The binder covered a broad surface of a thioredoxin from Pentapetalae, a group of flowering plants. This surface took in the active-site loop with its exposed tryptophan, neighbouring loops whose backbone was open to hydrogen bonding, and a flank of short helical stretches. All the structures and changes in binding described here were predicted by a computer model, and none was measured.

Target sequence: MAEKSQVITCHTVQSWKQQLLKGKQSDKLIVVDFTAAWCGPCRAIAPVFVELAEKMSNVIFLKVDVDKLTTVAAEWGVSALPCFMFLKNGNVVDRFVGARKDALRKLVLHHA

Starting sequence of the 78-residue minibinder: NEEAEAWAKLSDEEKEEVGQKWMAKHRKELERRAEERARREQPIDPEKAYYLTAEEMREMRAGMQRIAAEEAAEREAQ

Computed backbone of the complex, before any changes:
Amino acid sequence: MAEKSQVITCHTVQSWKQQLLKGKQSDKLIVVDFTAAWCGPCRAIAPVFVELAEKMSNVIFLKVDVDKLTTVAAEWGVSALPCFMFLKNGNVVDRFVGARKDALRKLVLHHA
Amino acid sequence: NEEAEAWAKLSDEEKEEVGQKWMAKHRKELERRAEERARREQPIDPEKAYYLTAEEMREMRAGMQRIAAEEAAEREAQ
Repeated sequence: MAEKSQVITCHTVQSWKQQLLKGKQSDKLIVVDFTAAWCGPCRAIAPVFVELAEKMSNVIFLKVDVDKLTTVAAEWGVSALPCFMFLKNGNVVDRFVGARKDALRKLVLHHA
Repeated sequence: NEEAEAWAKLSDEEKEEVGQKWMAKHRKELERRAEERARREQPIDPEKAYYLTAEEMREMRAGMQRIAAEEAAEREAQ
């Protein structure tokens, strides 16, 4: 039966890297929400991201605050928020920017 | 180059510390630029907010490498 799953907030670069490795080793899709506390659109779409995480235990949902993990944001080229990245086996297979709820749902289901 | 090599030698925690130093040094100017852009251009897309421009991201990456090299040189001088 369905097991509860949640959005994982990466508080350190180490935990970020651990989650990427976990997804690669388990062959699971990773969806990353790059966000910031001051970002209104980020707050608007967050409930959809949480809903998807609760429904899809076969997908790893990560949240990264660009102000707290600045090097991750820089290395991954995140310039506008929210930015959603879709990773398989450590590679970006899709990405988009903006609080686009229908796109988020569609792409999570497409890549899962 | 020497700056990229110094950066590559840092641990993840050391890299994040350098990133936070760079951001602390430049935050006020980056905020001033962002306010000026918002005043001039009006928000076009309500579904997103800009963090840093592509140019600013390049400046940040280069600046982090420079800080790493400067700190490595300081350690060798001690």

In the starting model, the binder's second helix lay along the flank, reaching the target's Val13, Lys17 and residues from Asp67 to Thr71. A long binder loop followed the target's backbone, hydrogen bonding to Ser79, Leu81 and Ala99, and the third helix rested near the target's Ala74. Each trial was compared with the parent sequence, meaning the best design up to that point.

## Trial 1: position 52

With threonine in place of the binder's Leu52, the modelled interaction got weaker. Leu52 had made a backbone-to-backbone hydrogen bond with the target's Ser79, and the variant could not be placed reliably. Threonine can make the same bond in principle, but its branch close to the main chain may have disturbed the loop's shape.

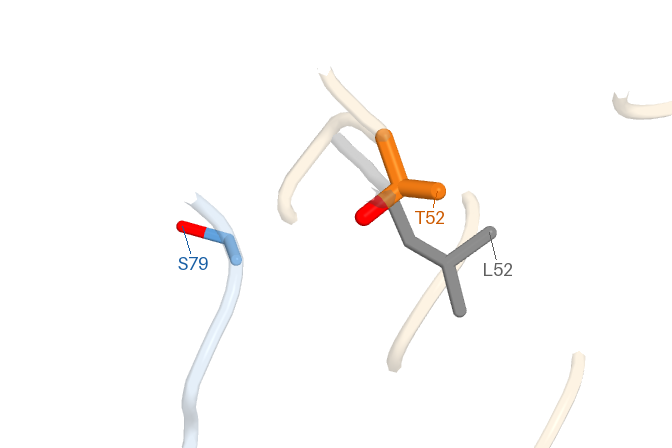
Threonine in place of Leu52, overlaid on the parent's pose near Ser79, with the old side chain in gray, the new one in orange and target residues in blue. These views use one predicted model apiece and draw its polar contacts as dashes; the text goes by what most predictions agree on, which may be fewer bonds.

## Trial 2: position 51

Arginine in place of the binder's Tyr51 weakened the modelled interaction. The tyrosine had lain against the target's Val66, Ser79 and Leu81, hydrogen bonding to the backbone of Val66 and Ser79. No dependable pose emerged for the variant. With the loop arranged this way, a flexible, charged side chain was probably a poor substitute for a ring in partly hydrophobic surroundings.

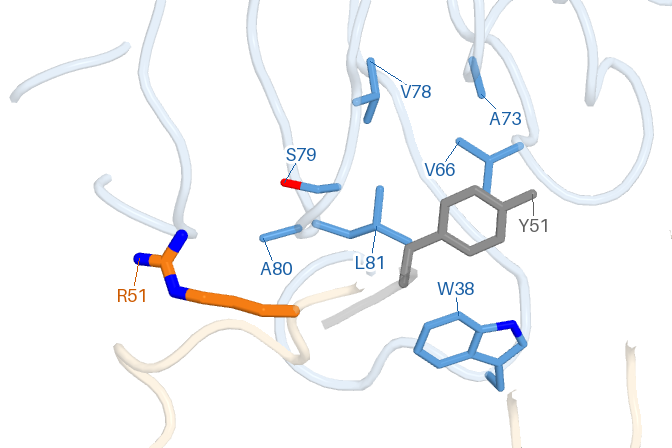
Arginine in place of Tyr51, overlaid on the parent's pose near the target's Trp38, Val66, Ser79 and Leu81.

## Trial 3: positions 31 and 51

Glutamine in place of the binder's Glu31, together with arginine in place of Tyr51, gave a weaker modelled interaction. Glu31 had no lasting contact with the target, while Tyr51 had the contacts just described, and the variant's pose was uncertain. The arginine had lost ground by itself, so this result said little about the glutamine.

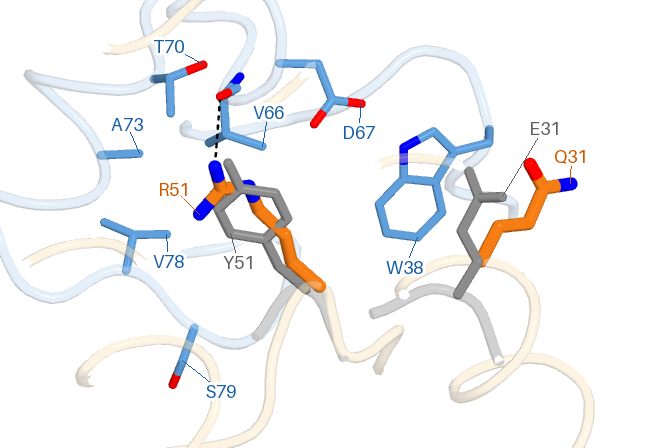
Glutamine in place of Glu31 and arginine in place of Tyr51, with the target's Trp38, Val66, Asp67 and Ser79.

## Trial 4: positions 12 and 13

The binder received arginine in place of Asp12 and isoleucine in place of Glu13, and the modelled interaction got weaker. Asp12 had touched the target's Val13 and formed a salt bridge with Lys17, whereas Glu13 had no regular partner. The model found no convincing placement. A long, positive side chain beside Lys17 could have been unfavorable, but the two mutations were not separated.

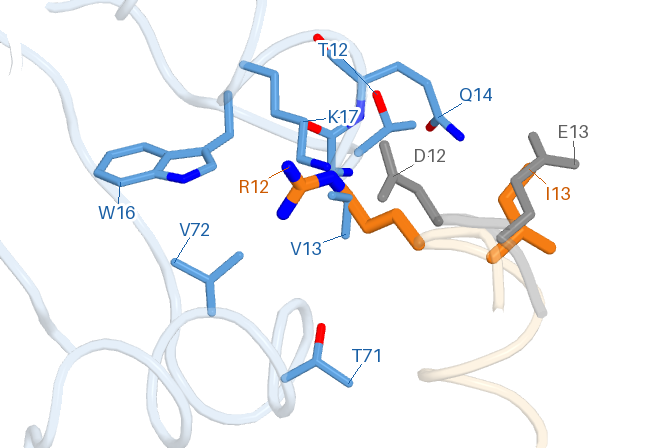
Arginine in place of Asp12 and isoleucine in place of Glu13, overlaid on the parent's pose near the target's Val13, Gln14 and Lys17.

## Trial 5: position 52

Serine in place of the binder's Leu52 made the modelled interaction weaker. The pose was too uncertain to show whether the backbone bond to the target's Ser79 survived. Serine lacks threonine's branch, so branching could not explain both results. Both are smaller and more polar than leucine, whose hydrophobic bulk may have helped hold the loop in position.

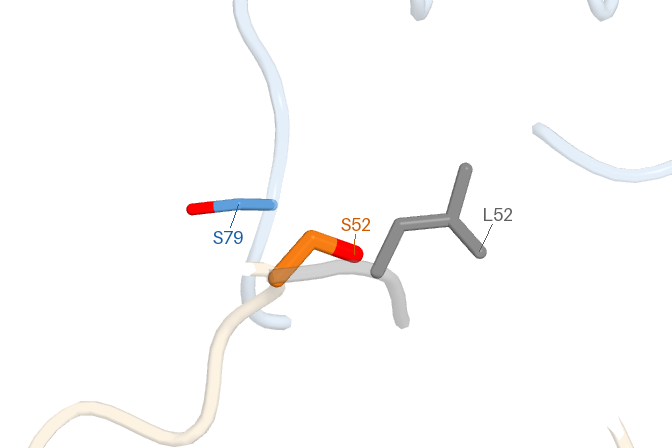
Serine in place of Leu52, overlaid on the parent's pose beside the target's Ser79.

## Trial 6: positions 16 and 46

A weaker modelled interaction came from arginine in place of the binder's Glu16 and tyrosine in place of Pro46. Glu16 had lain against the target's Leu69 and hydrogen bonded to both the backbone and side chains of Thr70 and Thr71, while Pro46 only grazed Pro41. The variant had no trustworthy pose. Arginine cannot accept hydrogen bonds as a carboxylate does, and losing proline loosens a loop, so either mutation could have been responsible.

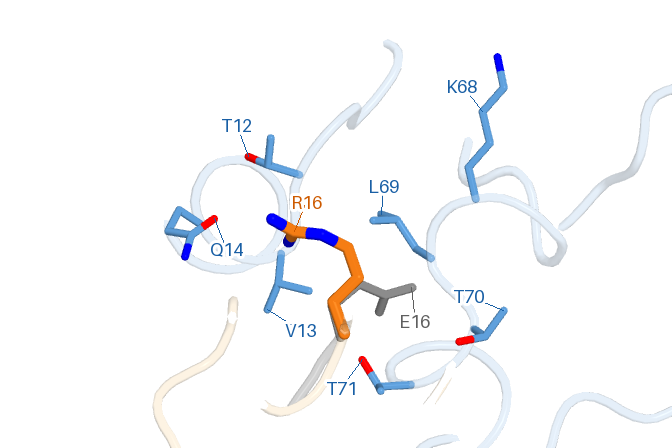
Arginine in place of Glu16, overlaid on the parent's pose near the target's Leu69, Thr70 and Thr71.

## Trial 7: positions 47 and 50

With valine in place of the binder's Glu47 and phenylalanine in place of Tyr50, the modelled interaction weakened. Glu47 had contacted the target's Gly98 and Ala99, with a backbone hydrogen bond to Ala99 and a salt bridge to Arg100. Tyr50 had rested on Ala80. The variant lacked both the negative charge and the ring hydroxyl, and its unresolved placement left open which mattered.

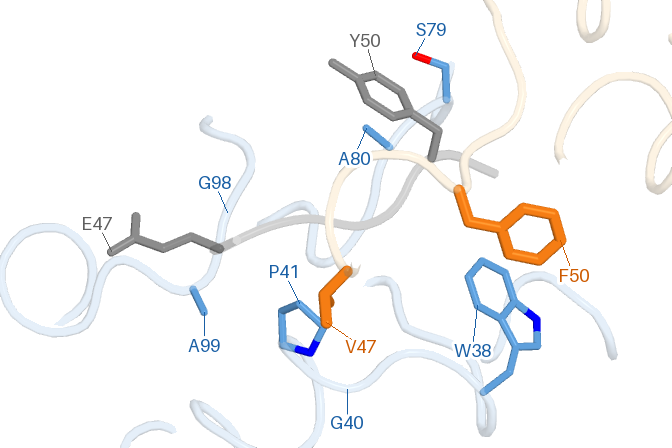
Valine in place of Glu47 and phenylalanine in place of Tyr50, overlaid on the parent's pose near the target's Trp38, Ala80, Gly98 and Ala99.

## Trial 8: positions 47 and 50

Tryptophan in place of the binder's Glu47, paired with glutamate in place of Tyr50, left the modelled interaction weaker. No clear binding arrangement emerged. The pair removed the acidic partner of the target's Arg100 and put a charge where a ring had met Ala80, and either could plausibly have been costly.

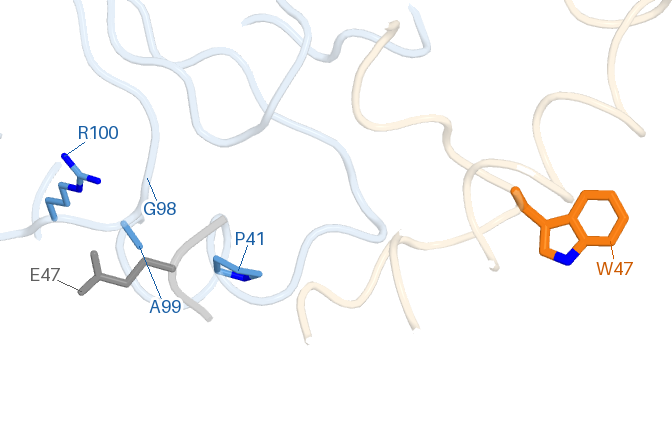
Tryptophan in place of Glu47, overlaid on the parent's pose near the target's Pro41, Ala99 and Arg100.

## Trial 9: position 15

The modelled interaction got weaker with leucine in place of the binder's Lys15. The lysine had only brushed the target's Thr71 and Glu75, and the variant's position was uncertain. Such light contact explained little, although a positive charge near Glu75 may have helped from a distance.

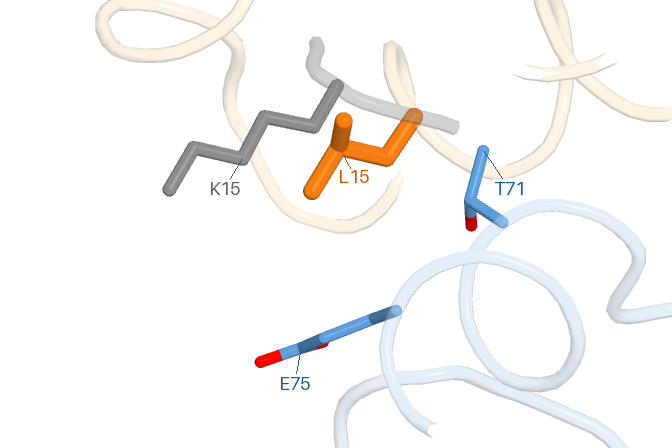
Leucine in place of Lys15, with the target's Thr71 and Glu75.

## Trial 10: position 7

Asparagine in place of the binder's Trp7 weakened the modelled interaction. This first-helix tryptophan had made only glancing contact with the target's Thr71 and Glu75, yet the variant could not be placed with confidence. The large ring may have supported the binder's own fold, a role that a small polar side chain would fill poorly.

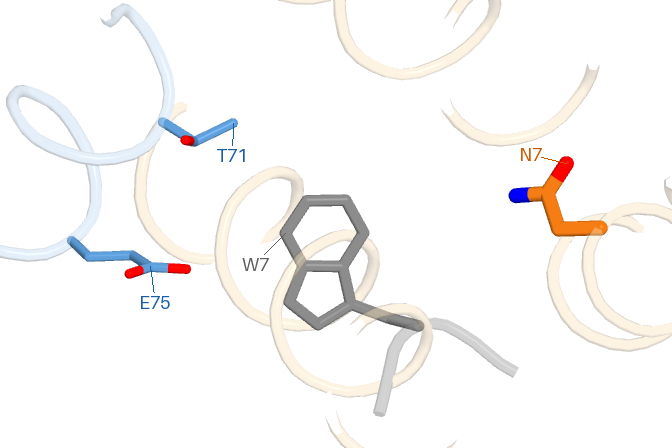
Asparagine in place of Trp7, overlaid on the parent's pose near the target's Thr71 and Glu75.

## Trial 11: positions 44 and 51

With glycine in place of the binder's Ile44 and arginine in place of Tyr51, the modelled interaction got stronger, and this variant became the parent sequence. Position 44 had no lasting target contact before or after. Arg51 lay against the target's Ala80, giving up the tyrosine's contacts with Val66, Ser79 and Leu81.

The loop shifted along the target. The binder's Lys48 left Val97, and the backbone bond to the target's Leu81 passed from Ala49 to Tyr50. In the second helix, Gln20, Met23 and Arg27 gained contacts with the target's Lys68, Asp67 and Trp38 respectively, while Glu16 lost a hydrogen bond to Thr71.

Arginine alone had weakened the modelled interaction, so the glycine made the difference in that setting, perhaps by giving the loop freedom to rearrange. Glycine was never tried alone, and the two mutations were carried forward together.

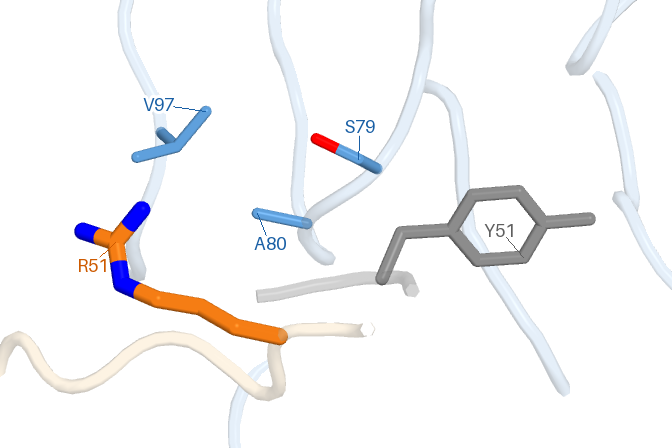
Arginine in place of Tyr51, with the old binder overlaid on the new pose near the target's Ser79, Ala80 and Val97.

## Trial 12: position 12

Methionine in place of the binder's Asp12 made the modelled interaction weaker. It kept the contact with the target's Val13 but lost the salt bridge to Lys17. The longer side chain found no new partner, and its bulk may have been awkward at this edge of the interface.

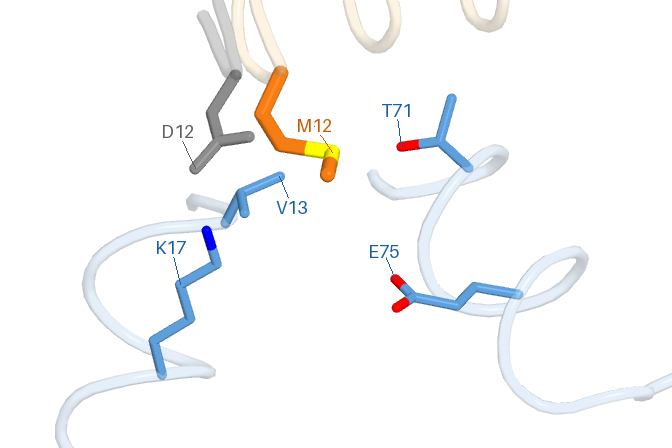
Methionine in place of Asp12, with the target's Val13, Lys17, Thr71 and Glu75.

## Trial 13: position 50

With histidine in place of the binder's Tyr50, the modelled interaction got much weaker. In the rearranged loop, Tyr50 had covered the target's Trp38, Cys39 and Pro41 while bonding through its backbone to Leu81. The variant had no reliable pose. Histidine's smaller, more polar ring probably covered this largely nonpolar patch less well.

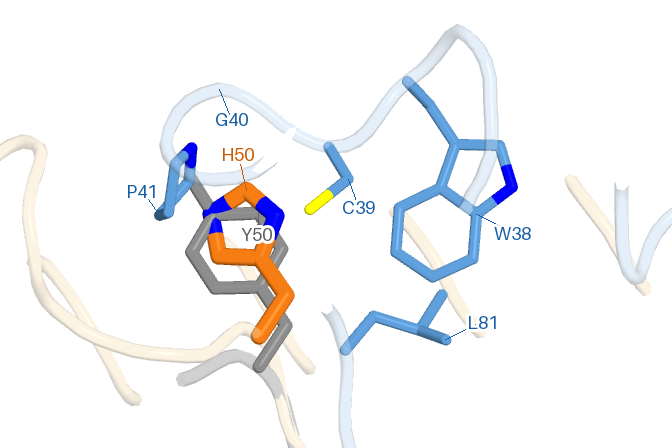
Histidine in place of Tyr50, with the target's Trp38, Cys39, Pro41 and Leu81.

## Trial 14: position 50

Valine in place of the binder's Tyr50 weakened the modelled interaction sharply. The model could not settle on a placement, although valine is hydrophobic. Taken with the histidine result, this suggested that spanning the target's Trp38, Cys39 and Pro41 called for a large, flat side chain.

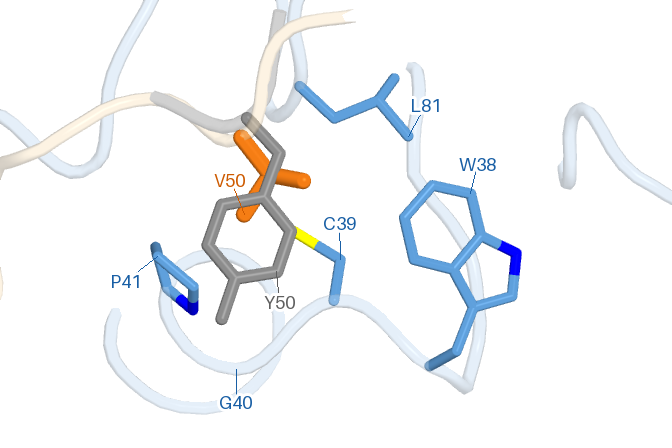
Valine in place of Tyr50, with the target's Trp38, Cys39, Pro41 and Leu81.

## Trial 15: position 47

Aspartate in place of the binder's Glu47 gave a weaker modelled interaction. The backbone bond to the target's Ala99 and the contact with Arg100 remained, but the packing against Ala99 was lost. A new contact between the binder's Met64 and the target's Thr70 did not make up for the change. With the charge unchanged, glutamate's extra length appeared to matter.

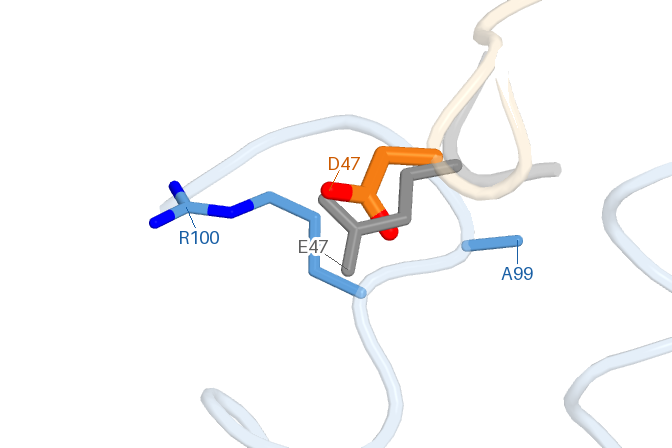
Aspartate in place of Glu47, with the target's Ala99 and Arg100.

## Trial 16: position 27

The modelled interaction became far weaker with lysine in place of the binder's Arg27. The arginine had lain against the target's Trp38 and Asp67, and the variant's placement was unresolved. Positive charge alone was apparently insufficient. Arginine's flat guanidinium group can lie along an aromatic ring in a way that lysine's amine cannot, which may explain the difference.

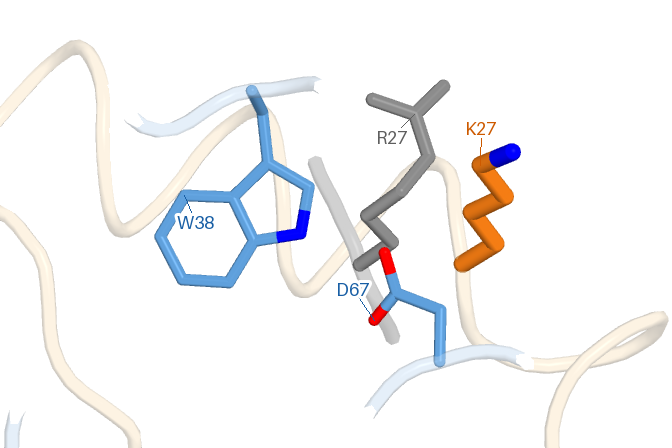
Lysine in place of Arg27, with the target's Trp38 and Asp67.

## Trial 17: position 12

Alanine in place of the binder's Asp12 strengthened the modelled interaction, and the mutation joined the parent sequence. The salt bridge to the target's Lys17 disappeared, and alanine only skimmed Val13 and Lys17. Nearby, the binder's Lys15 gained contact with Thr71, and Glu16 gained hydrogen bonds to the backbone of Thr70 and Thr71.

Methionine had lost the same salt bridge with the opposite outcome, so removing the charge was not the whole explanation. A small, helix-favoring residue may have let this end of the helix settle better against the target.

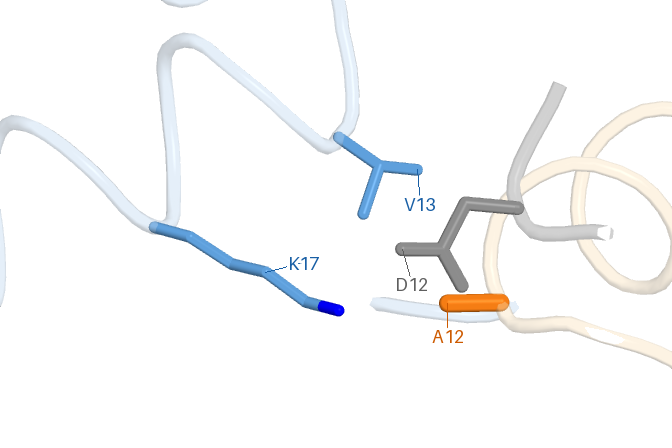
Alanine in place of Asp12, with the target's Val13 and Lys17.

## Trial 18: position 15

Leucine in place of the binder's Lys15, tried on the updated parent sequence, made the modelled interaction much weaker. The lysine had by then been resting against the target's Thr71, and the variant lacked a dependable pose. The loss was larger than in trial 9, consistent with a long, charged side chain suiting this polar edge and having become more involved in it.

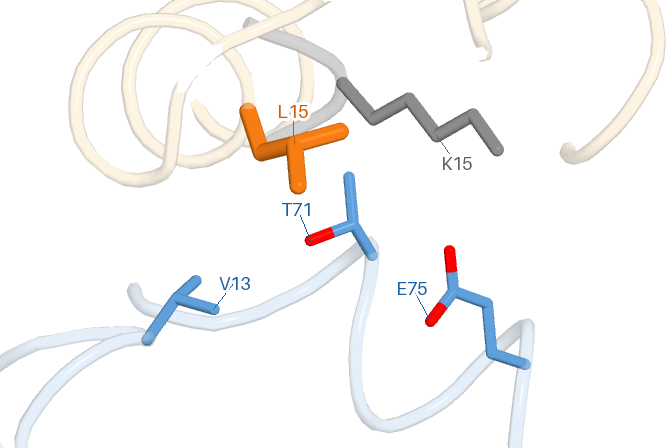
Leucine in place of Lys15, with the target's Val13, Thr71 and Glu75.

## Trial 19: position 31

With glutamine in place of the binder's Glu31, the modelled interaction got much stronger, and the mutation was kept. Both residues lay against the target's Trp38, so the contacts did not explain the gain. A neutral amide of similar size may have been easier to shield from water beside the ring than a carboxylate. In trial 3, the same mutation had been made in a parent where position 31 had no stable target contact.

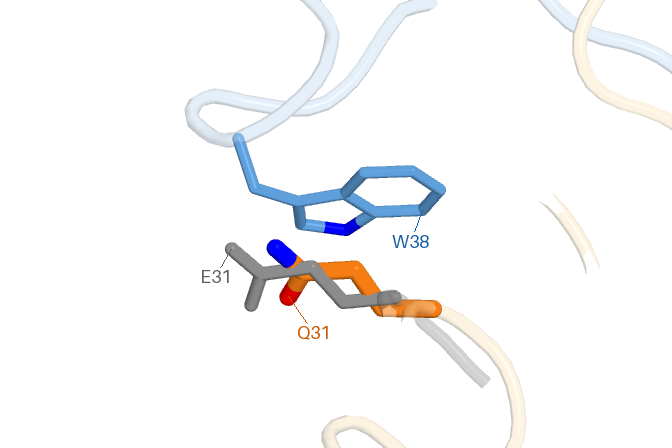
Glutamine in place of Glu31, beside the target's Trp38.

## The resulting design

The best design overall came from trial 19 and carried alanine in place of Asp12, glutamine in place of Glu31, glycine in place of Ile44 and arginine in place of Tyr51. Its modelled interaction was much stronger than that of the starting design, and its interface was predicted with confidence.

Final sequence: NEEAEAWAKLSAEEKEEVGQKWMAKHRKELQRRAEERARREQPGDPEKAYRLTAEEMREMRAGMQRIAAEEAAEREAQ

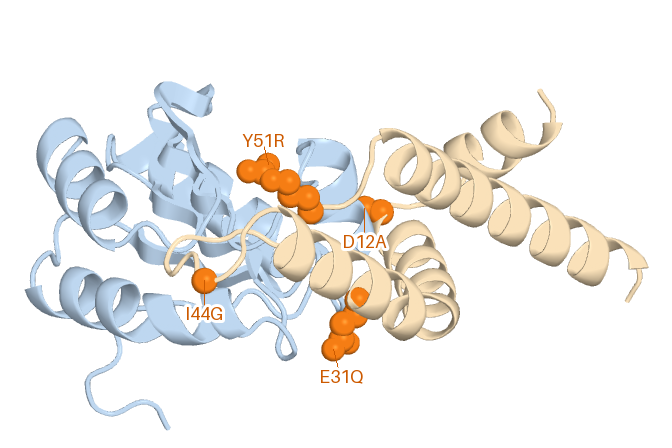
The whole final complex, with the target in pale blue, the binder in pale orange and the side chains that differ from the start as orange spheres.

## What the predictions favored

The predictions favored surrounding the target's Trp38 with a large aromatic ring at binder position 50, arginine at 27 and a neutral amide at 31. Tyr50 also covered the target's Cys39 and Pro41. Along the loop, backbone hydrogen bonds joined the binder's Glu47 and Lys48 to Ala99, Tyr50 to Leu81, and Leu52 to Ser79. Glutamate was preferred at 47 and leucine at 52, while arginine at 51 was favored only alongside glycine at 44.

On the flank, the binder's Trp7 met the target's Thr71, Glu16 met Leu69, Gln20 met Lys68, and Met23 met Asp67 and Thr70, although positions 20 and 23 were never varied. The model preferred a small residue at 12, even at the cost of a salt bridge, and lysine over leucine at 15.

The predictions argued against smaller side chains at 7, 47, 50 and 52, a long one at 12, lysine at 27 and a negative charge at 31 beside the target's Trp38.